# Editing a nanobody against a Bacteroidota nuclear pore complex subunit

A surface that mixes clustered carboxylates with aromatic rings poses a chemical problem: a binder must cover nonpolar patches while compensating for the water it strips from charged groups. Here that surface lay on the helices and loops of a Bacteroidota protein annotated as a nuclear pore complex subunit, possibly a single domain of it.

Target sequence: METIEIVGTNKSPFVKFDAEVGLIEIKGRSAIENTIEFYKPLVEWISLYRSSPKASTEIKIYLEYFNTATSKCLTDLFKEIDALFKDGYQVNFNWYYEDEDILESGQDYQSFLKVPFNMVELEIAD

Starting nanobody: QVQLVETGGGLVQTGGSLRLSCKASGRPLSRFTMGWFRQAPGKERDFVAKISSLRGRETYADSVKGRFTISRDNASNMVYLLMNNLKPEDTAVYYCAAVSAPGGVGRLAEDYEYWGQGTQVTVSS

In silico complex, binder last:
Amino acid sequence: METIEIVGTNKSPFVKFDAEVGLIEIKGRSAIENTIEFYKPLVEWISLYRSSPKASTEIKIYLEYFNTATSKCLTDLFKEIDALFKDGYQVNFNWYYEDEDILESGQDYQSFLKVPFNMVELEIAD
Amino acid sequence: QVQLVETGGGLVQTGGSLRLSCKASGRPLSRFTMGWFRQAPGKERDFVAKISSLRGRETYADSVKGRFTISRDNASNMVYLLMNNLKPEDTAVYYCAAVSAPGGVGRLAEDYEYWGQGTQVTVSS
Repeated sequence: METIEIVGTNKSPFVKFDAEVGLIEIKGRSAIENTIEFYKPLVEWISLYRSSPKASTEIKIYLEYFNTATSKCLTDLFKEIDALFKDGYQVNFNWYYEDEDILESGQDYQSFLKVPFNMVELEIAD
Repeated sequence: QVQLVETGGGLVQTGGSLRLSCKASGRPLSRFTMGWFRQAPGKERDFVAKISSLRGRETYADSVKGRFTISRDNASNMVYLLMNNLKPEDTAVYYCAAVSAPGGVGRLAEDYEYWGQGTQVTVSS
């Protein structure tokens, strides 16, 4: 499978999906106007990855901000990751947060998925 | 479908209290993060308060913290904003808003999917 690498902007996150090592990483800000077009290929990539995955997959989600359109797309994306976990593979799901709103969003996703989230607090330097 | 209707606005003296009500119809309130916003003439809609859908966590703008209380009654599909110790700067049209969980961060107007028509609150000197 081809590696996905997308450079982040003020409105779109950095993305690194690498099937050779089992990495799914999304980092930054997501306030994209055409959110479905951005996230649909990512959901499809994970669906294909599930057909021959690594025994252990590392998930790194670090969103400083995301809008509701992103939240709905992430639901589909995280359901694919949850299915990977339900298939019996090891999934290390890391949800990074700097504030309580991001933490609560991660808890919302965790509440209806089976894969355990590791909630990782990041310290904001003063 | 979700329809939101605010009531309880009016004229009140400085230091007074009002309770705003928001009736939601169409779907259970418990599945939504609910928020209150306000808009003074010539200004943008400003965040006032929200209450999350799953854990019921209340979040307030700094300007109202300690004076305002958001609450929810899922049985009656109502959201409330109890406003105590009102000041002239609280004068605005107050809007109830909703987004189905999981939603965005929930502090910006763009994070909300459904809006009421607003209720006027006027605080006199």

All structures were computed, and each effect was derived by comparing predicted interfaces rather than by measurement. Residues were numbered sequentially along each chain, without an antibody numbering scheme. Each trial edited the template, meaning the best design so far, and was compared with it.

## Trial 1: D111Y

D111Y likely disfavored complex formation to a large degree. In CDR3, binder D111 had hydrogen-bonded to target Y65 and, through its backbone, to target T68. The variant could not be placed reliably, suggesting that a bulky ring suited this polar junction poorly.

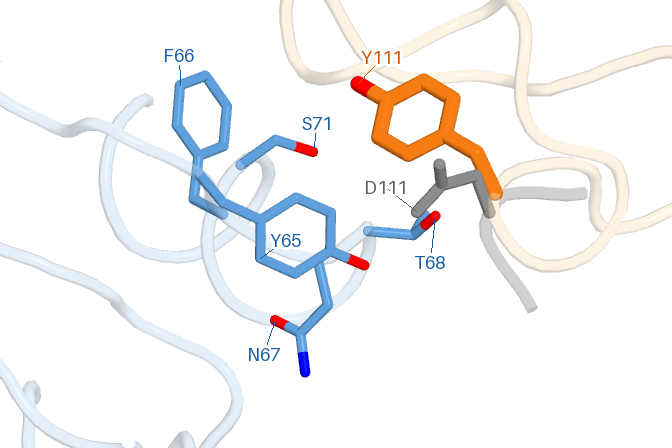
Binder edit D111Y near target Y65 and T68, with the old side chain gray, the new one orange and target residues blue. These views use one predicted model apiece and draw its polar contacts as dashes; some don't hold up in repeat predictions, and the text doesn't count them.

## Trial 2: S100R

For S100R, the result was a large loss of predicted binding relative to the template. This CDR3 serine had hydrogen-bonded to target K72 through backbone and side chain. No dependable complex emerged with arginine, whose length and positive charge may have been unwelcome beside a lysine.

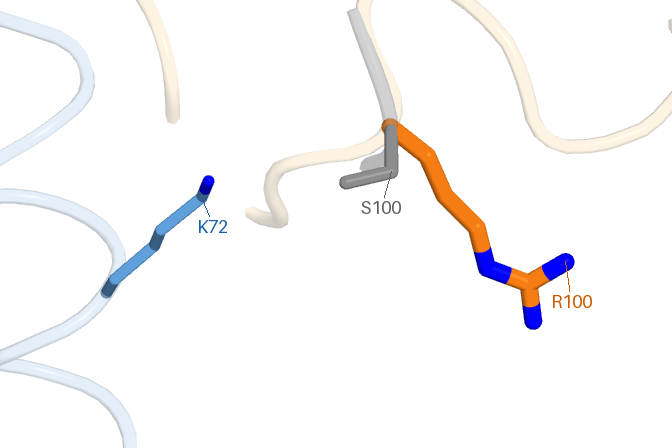
Binder edit S100R beside target K72.

## Trial 3: K50N and E110I

K50N and E110I together seemed highly unfavorable to modelled binding. Binder K50, in CDR2, had formed a salt bridge with target D101, while binder E110, in CDR3, had hydrogen-bonded to target Y65. Both charges were removed and the variant's placement became uncertain, so neither edit could be singled out.

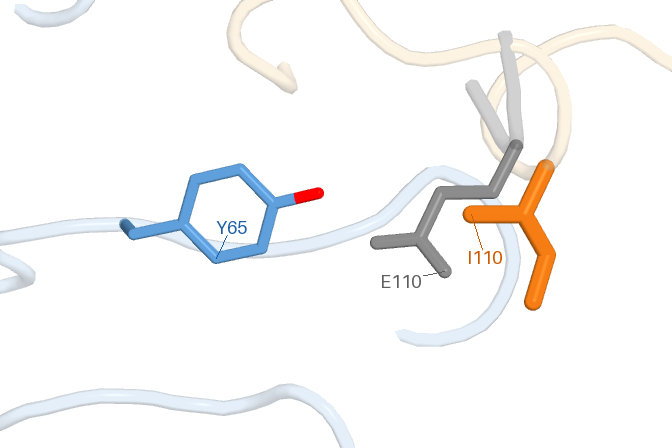
Binder edit E110I beside target Y65.

## Trial 4: S53I and G103F

Once S53I and G103F were made, the binder was expected to grip far more loosely than the template. Binder S53, in CDR2, had made no consistent contact, whereas the backbone of G103, in CDR3, had hydrogen-bonded to target S71. Both edits added nonpolar bulk, and no credible docking resulted.

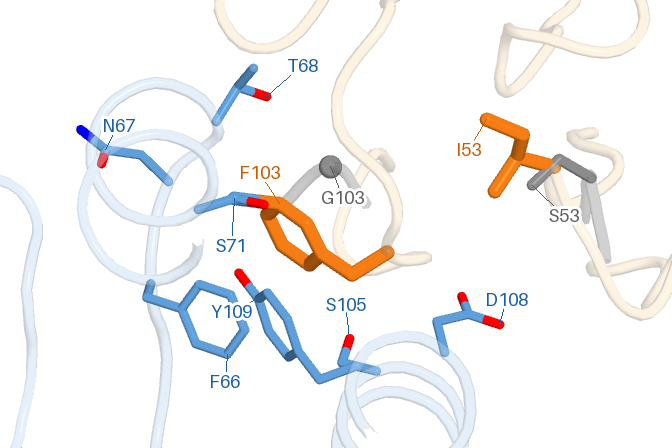
Binder edits G103F and S53I with target residues including T68, S71, D108 and Y109.

## Trial 5: G103F

The variant carrying G103F alone was predicted to bind much less strongly than the template. This edit therefore sufficed for a large loss without S53I. No reliable arrangement was found, perhaps because a phenyl ring could not fit where the glycine backbone had approached target S71.

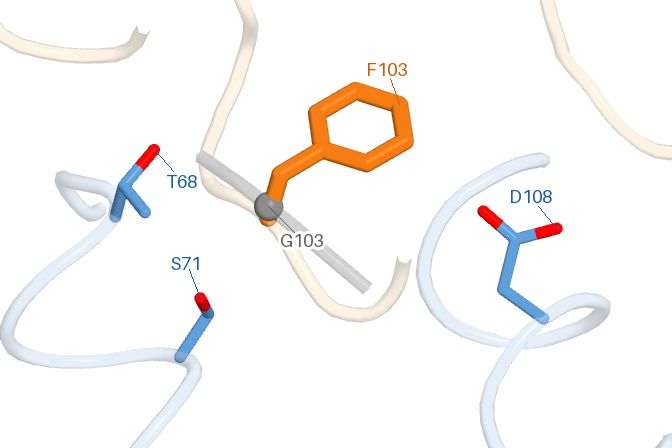
Binder edit G103F near target T68, S71 and D108.

## Trial 6: L108R

L108R likely disfavored complex formation severely. The CDR3 leucine had rested against target Y65, and the arginine variant had no well-defined binding mode. A charged group may have been costly to accommodate at this aromatic contact.

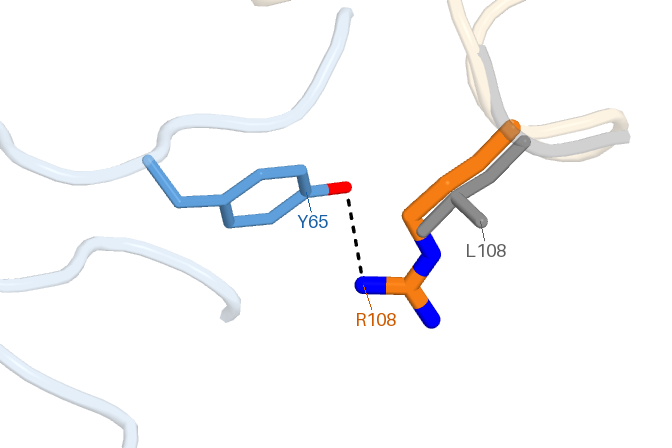
Binder edit L108R beside target Y65.

## Trial 7: L54Y and E113R

L54Y with E113R gave a large loss in computed binding. Binder L54, in CDR2, had lain against target D108, and binder E113, in CDR3, against target T68. Added bulk or the reversed charge could have been responsible, but the complex was too uncertain to distinguish them.

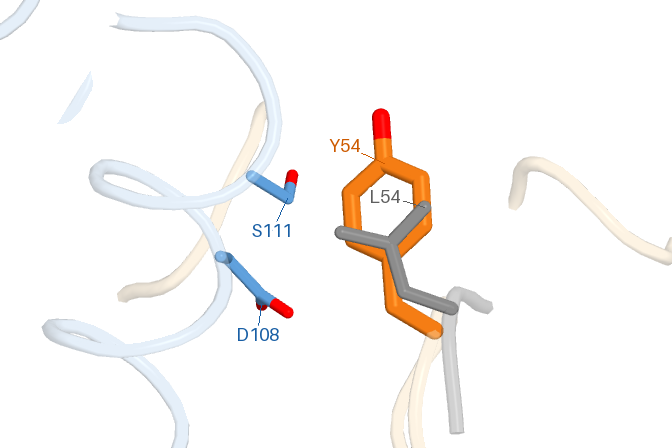
Binder edit L54Y near target D108 and S111.

## Trial 8: G103V and G106A

G103V and G106A, placed together in CDR3, appeared favorable to predicted binding. The backbone hydrogen bond from binder position 103 moved from target S71 to target S105, while binder position 106 still made no lasting contact. Binder P102 gained packing against target D108, and binder D111 gained a hydrogen bond to the backbone of target T68.

In exchange, binder G104 lost its bond to target T68, and binder V105 and L108 lost packing against target D101 and Y65, respectively. Replacing flexible glycines may have settled the loop into a better shape, although neither edit was tested alone. Both entered the template.

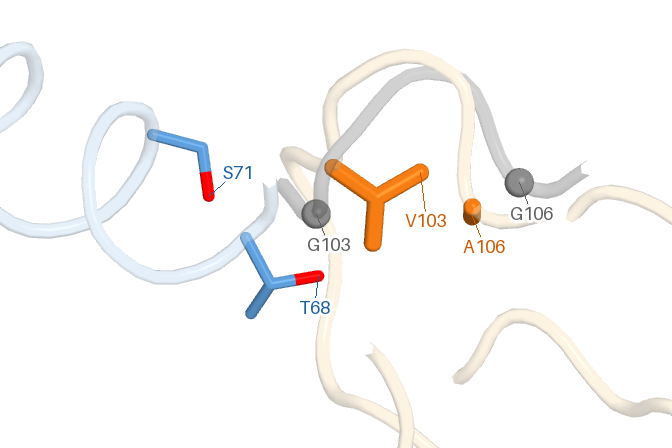
Binder edits G103V and G106A with target T68 and S71.

## Trial 9: R55Q and D111S

With R55Q and D111S, the modelled grip was far looser than the template's. Binder R55, in CDR2, had formed a salt bridge with target D108 and both bonded to and lain against target Q107; glutamine merely leaned on target S111. At binder position 111, serine kept the backbone bond to target T68 but lost aspartate's side-chain bonds and packing there.

Binder K50 also switched its salt bridge from target D101 to E104, while binder S52 lost its bond to target E104 and binder R57 its packing against target E100. The pair apparently disturbed a wider polar network.

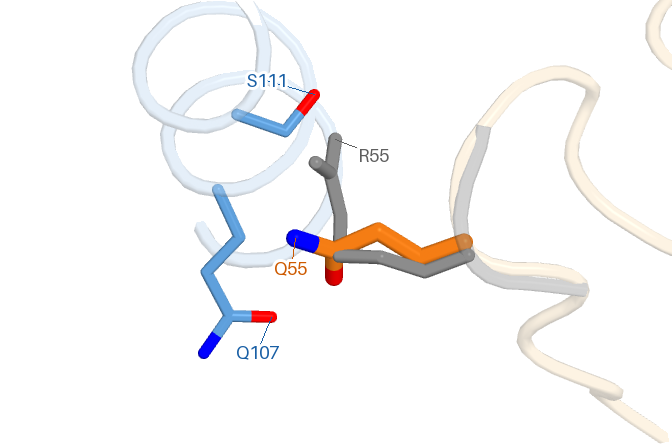
Binder edit R55Q near target Q107 and S111, with the old binder laid onto the new pose.

## Trial 10: V105Q

The V105Q variant was predicted to bind more strongly than the template. This CDR3 valine had touched target Y65 and shared a backbone-to-backbone hydrogen bond with target F66. Glutamine packed against target Y65, D101 and I102 and hydrogen-bonded to the backbones of target E64 and F66. Its longer, amide-tipped side chain plausibly satisfied polar groups that valine could not. The edit was carried forward.

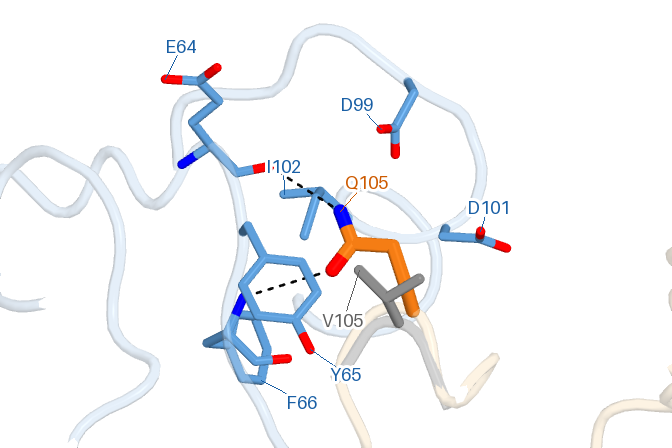
Binder edit V105Q among target E64, Y65, F66, D99, D101 and I102.

## Trial 11: S100R and P102G

S100R with P102G likely disfavored complex formation greatly. Arginine lost the serine's backbone bond to target K72 and found no stable partner. Glycine kept the backbone bond to target S71 and added another to target D108, but gave up proline's packing against target D108, Y109 and F112. Among other shifts, binder R55 lost its salt bridge to target D108. Uncovering the aromatic patch may have contributed, although S100R alone had already been damaging in an earlier template.

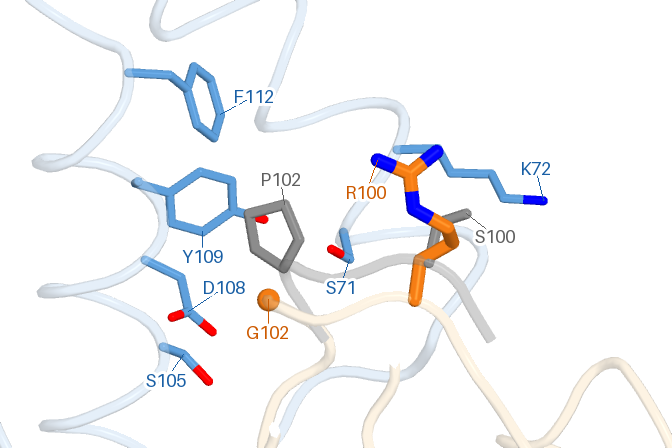
Binder edits P102G and S100R with target residues including S71, K72, Y109 and F112.

## Trial 12: L108Y

For L108Y, predicted binding was roughly at parity with the template. Leucine by now only grazed target Y65, whereas tyrosine packed against it. That contact may have been offset as binder R55 lost its salt bridge to target D108 and binder Q105 its bond to the backbone of target F66. The edit was not retained.

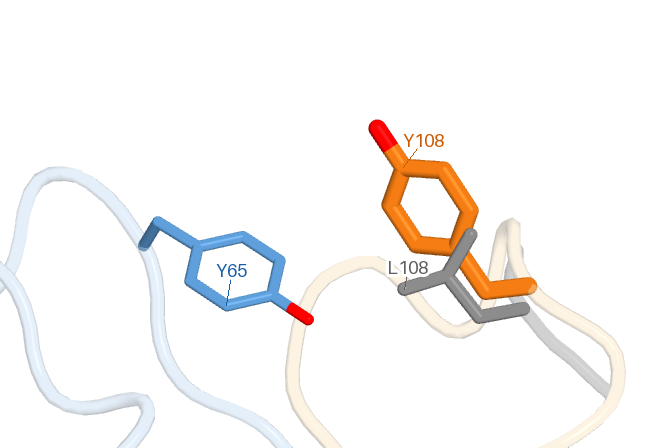
Binder edit L108Y beside target Y65.

## Trial 13: E113D

E113D seemed largely inconsequential for computed binding. Either acid formed a salt bridge with target K72, suggesting that charge mattered more than reach. Binder L54 gained contacts with target Q107 and D108 as binder R55 lost some, and binder S100 lost its backbone bond to target K72. The template kept glutamate.

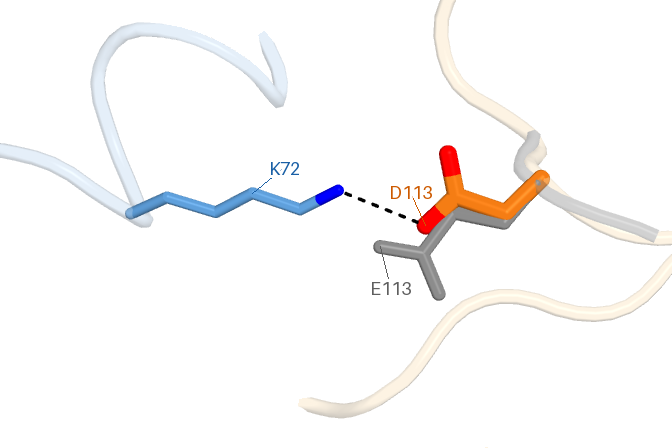
Binder edit E113D beside target K72.

## Trial 14: P102M

Once P102M was made, the binder was expected to hold the target far more loosely. The CDR3 proline had nestled against target D108, Y109 and F112, with its backbone bonded to target S71. Methionine yielded no trustworthy complex despite being nonpolar, so proline's compact shape or backbone restraint probably mattered.

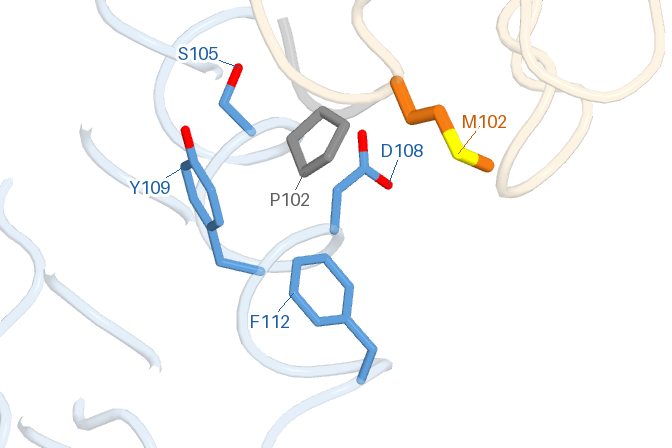
Binder edit P102M near target S105, D108, Y109 and F112.

## Trial 15: Q105Y

The Q105Y variant bound much less strongly than the template in the prediction. Like the original valine, tyrosine contacted target Y65 and paired its backbone with that of target F66. It lacked glutamine's side-chain bonds to the target backbone and its packing against target D101 and I102, pointing to a preference for a slender amide.

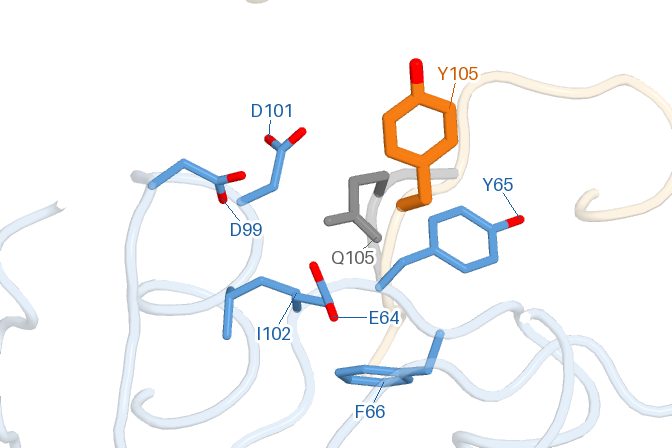
Binder edit Q105Y among target E64, Y65, F66, D99, D101 and I102.

## Trial 16: D111Y

D111Y, made in the updated template, likely disfavored complex formation strongly. Aspartate had been hydrogen-bonding to both the backbone and side chain of target T68. As in trial 1, the variant could not be positioned with confidence, consistent with a need for a small hydrogen-bond acceptor.

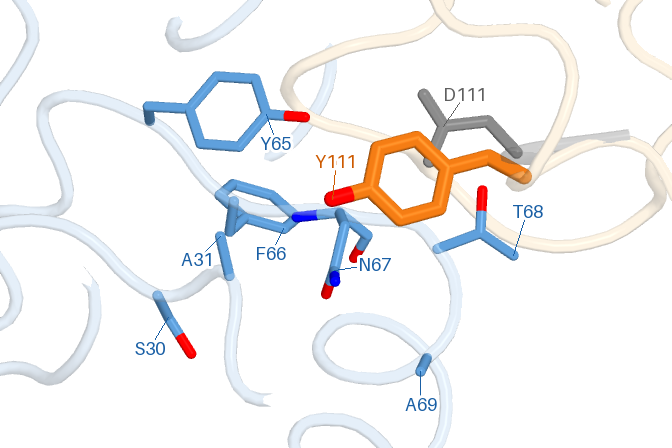
Binder edit D111Y near target Y65, N67 and T68, with the variant laid onto the earlier design's pose.

## Trial 17: R107E and D111M

R107E with D111M produced a large loss in predicted binding. Binder R107, in CDR3, had formed a salt bridge with target D101, which glutamate would tend to repel. Methionine, in turn, could not reproduce aspartate's side-chain bonds to target T68. No convincing complex was obtained, and either edit might have sufficed.

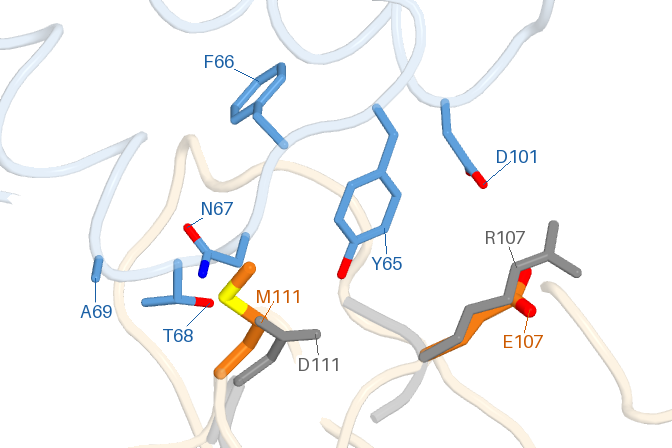
Binder edits D111M and R107E near target T68 and D101, with the variant laid onto the earlier design's pose.

## Trial 18: A101P

A101P appeared favorable to modelled binding. Both alanine and proline at this CDR3 position only brushed target D108, and binder S100 lost its backbone bond to target K72, so the contacts did not explain the gain. A proline next to binder P102 may have stiffened the loop. The edit was kept.

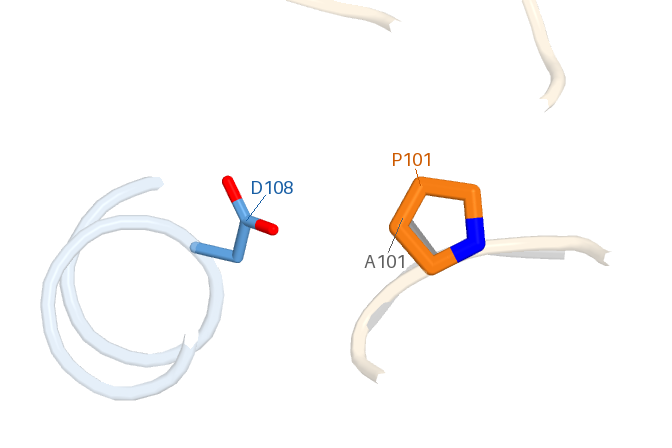
Binder edit A101P beside target D108.

## The design with A101P, G103V, V105Q and G106A

The best design carried these four CDR3 edits. Its predicted binding was far better than the starting nanobody's, and its interface was modelled with confidence.

Final sequence: QVQLVETGGGLVQTGGSLRLSCKASGRPLSRFTMGWFRQAPGKERDFVAKISSLRGRETYADSVKGRFTISRDNASNMVYLLMNNLKPEDTAVYYCAAVSPPVGQARLAEDYEYWGQGTQVTVSS

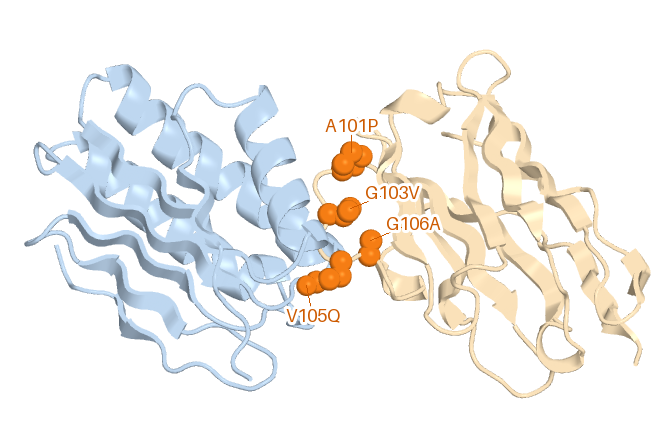
The whole final complex, with the target pale blue, the binder pale orange and side chains that differ from the start as orange spheres.

## What the predictions favored

The favored binder met the target's acids with basic side chains. Binder K50 and R107 paired with target D101, binder R57 with target E100, D101 and E104, and binder R55 with target E104 and D108. These roles rested mainly on modelled contacts, since none of these residues was edited alone. Opposite target K72, either acid served at binder position 113.

Within CDR3, the predictions favored proline at 102 against target Y109 and F112, glutamine at 105 reaching target D99 and the backbone of target E64, and aspartate at 111 bonded to target T68. They also favored less flexible loop residues, namely binder P101 and the pairing of V103 with A106.

The binder edits to avoid were phenylalanine at 103, tyrosine at 105 or 111, methionine at 102, and arginine at 100 or 108. Although the site was acidic, added positive charge was not rewarded at the positions tried; the gains appeared to come from loop shape and well-placed hydrogen bonds.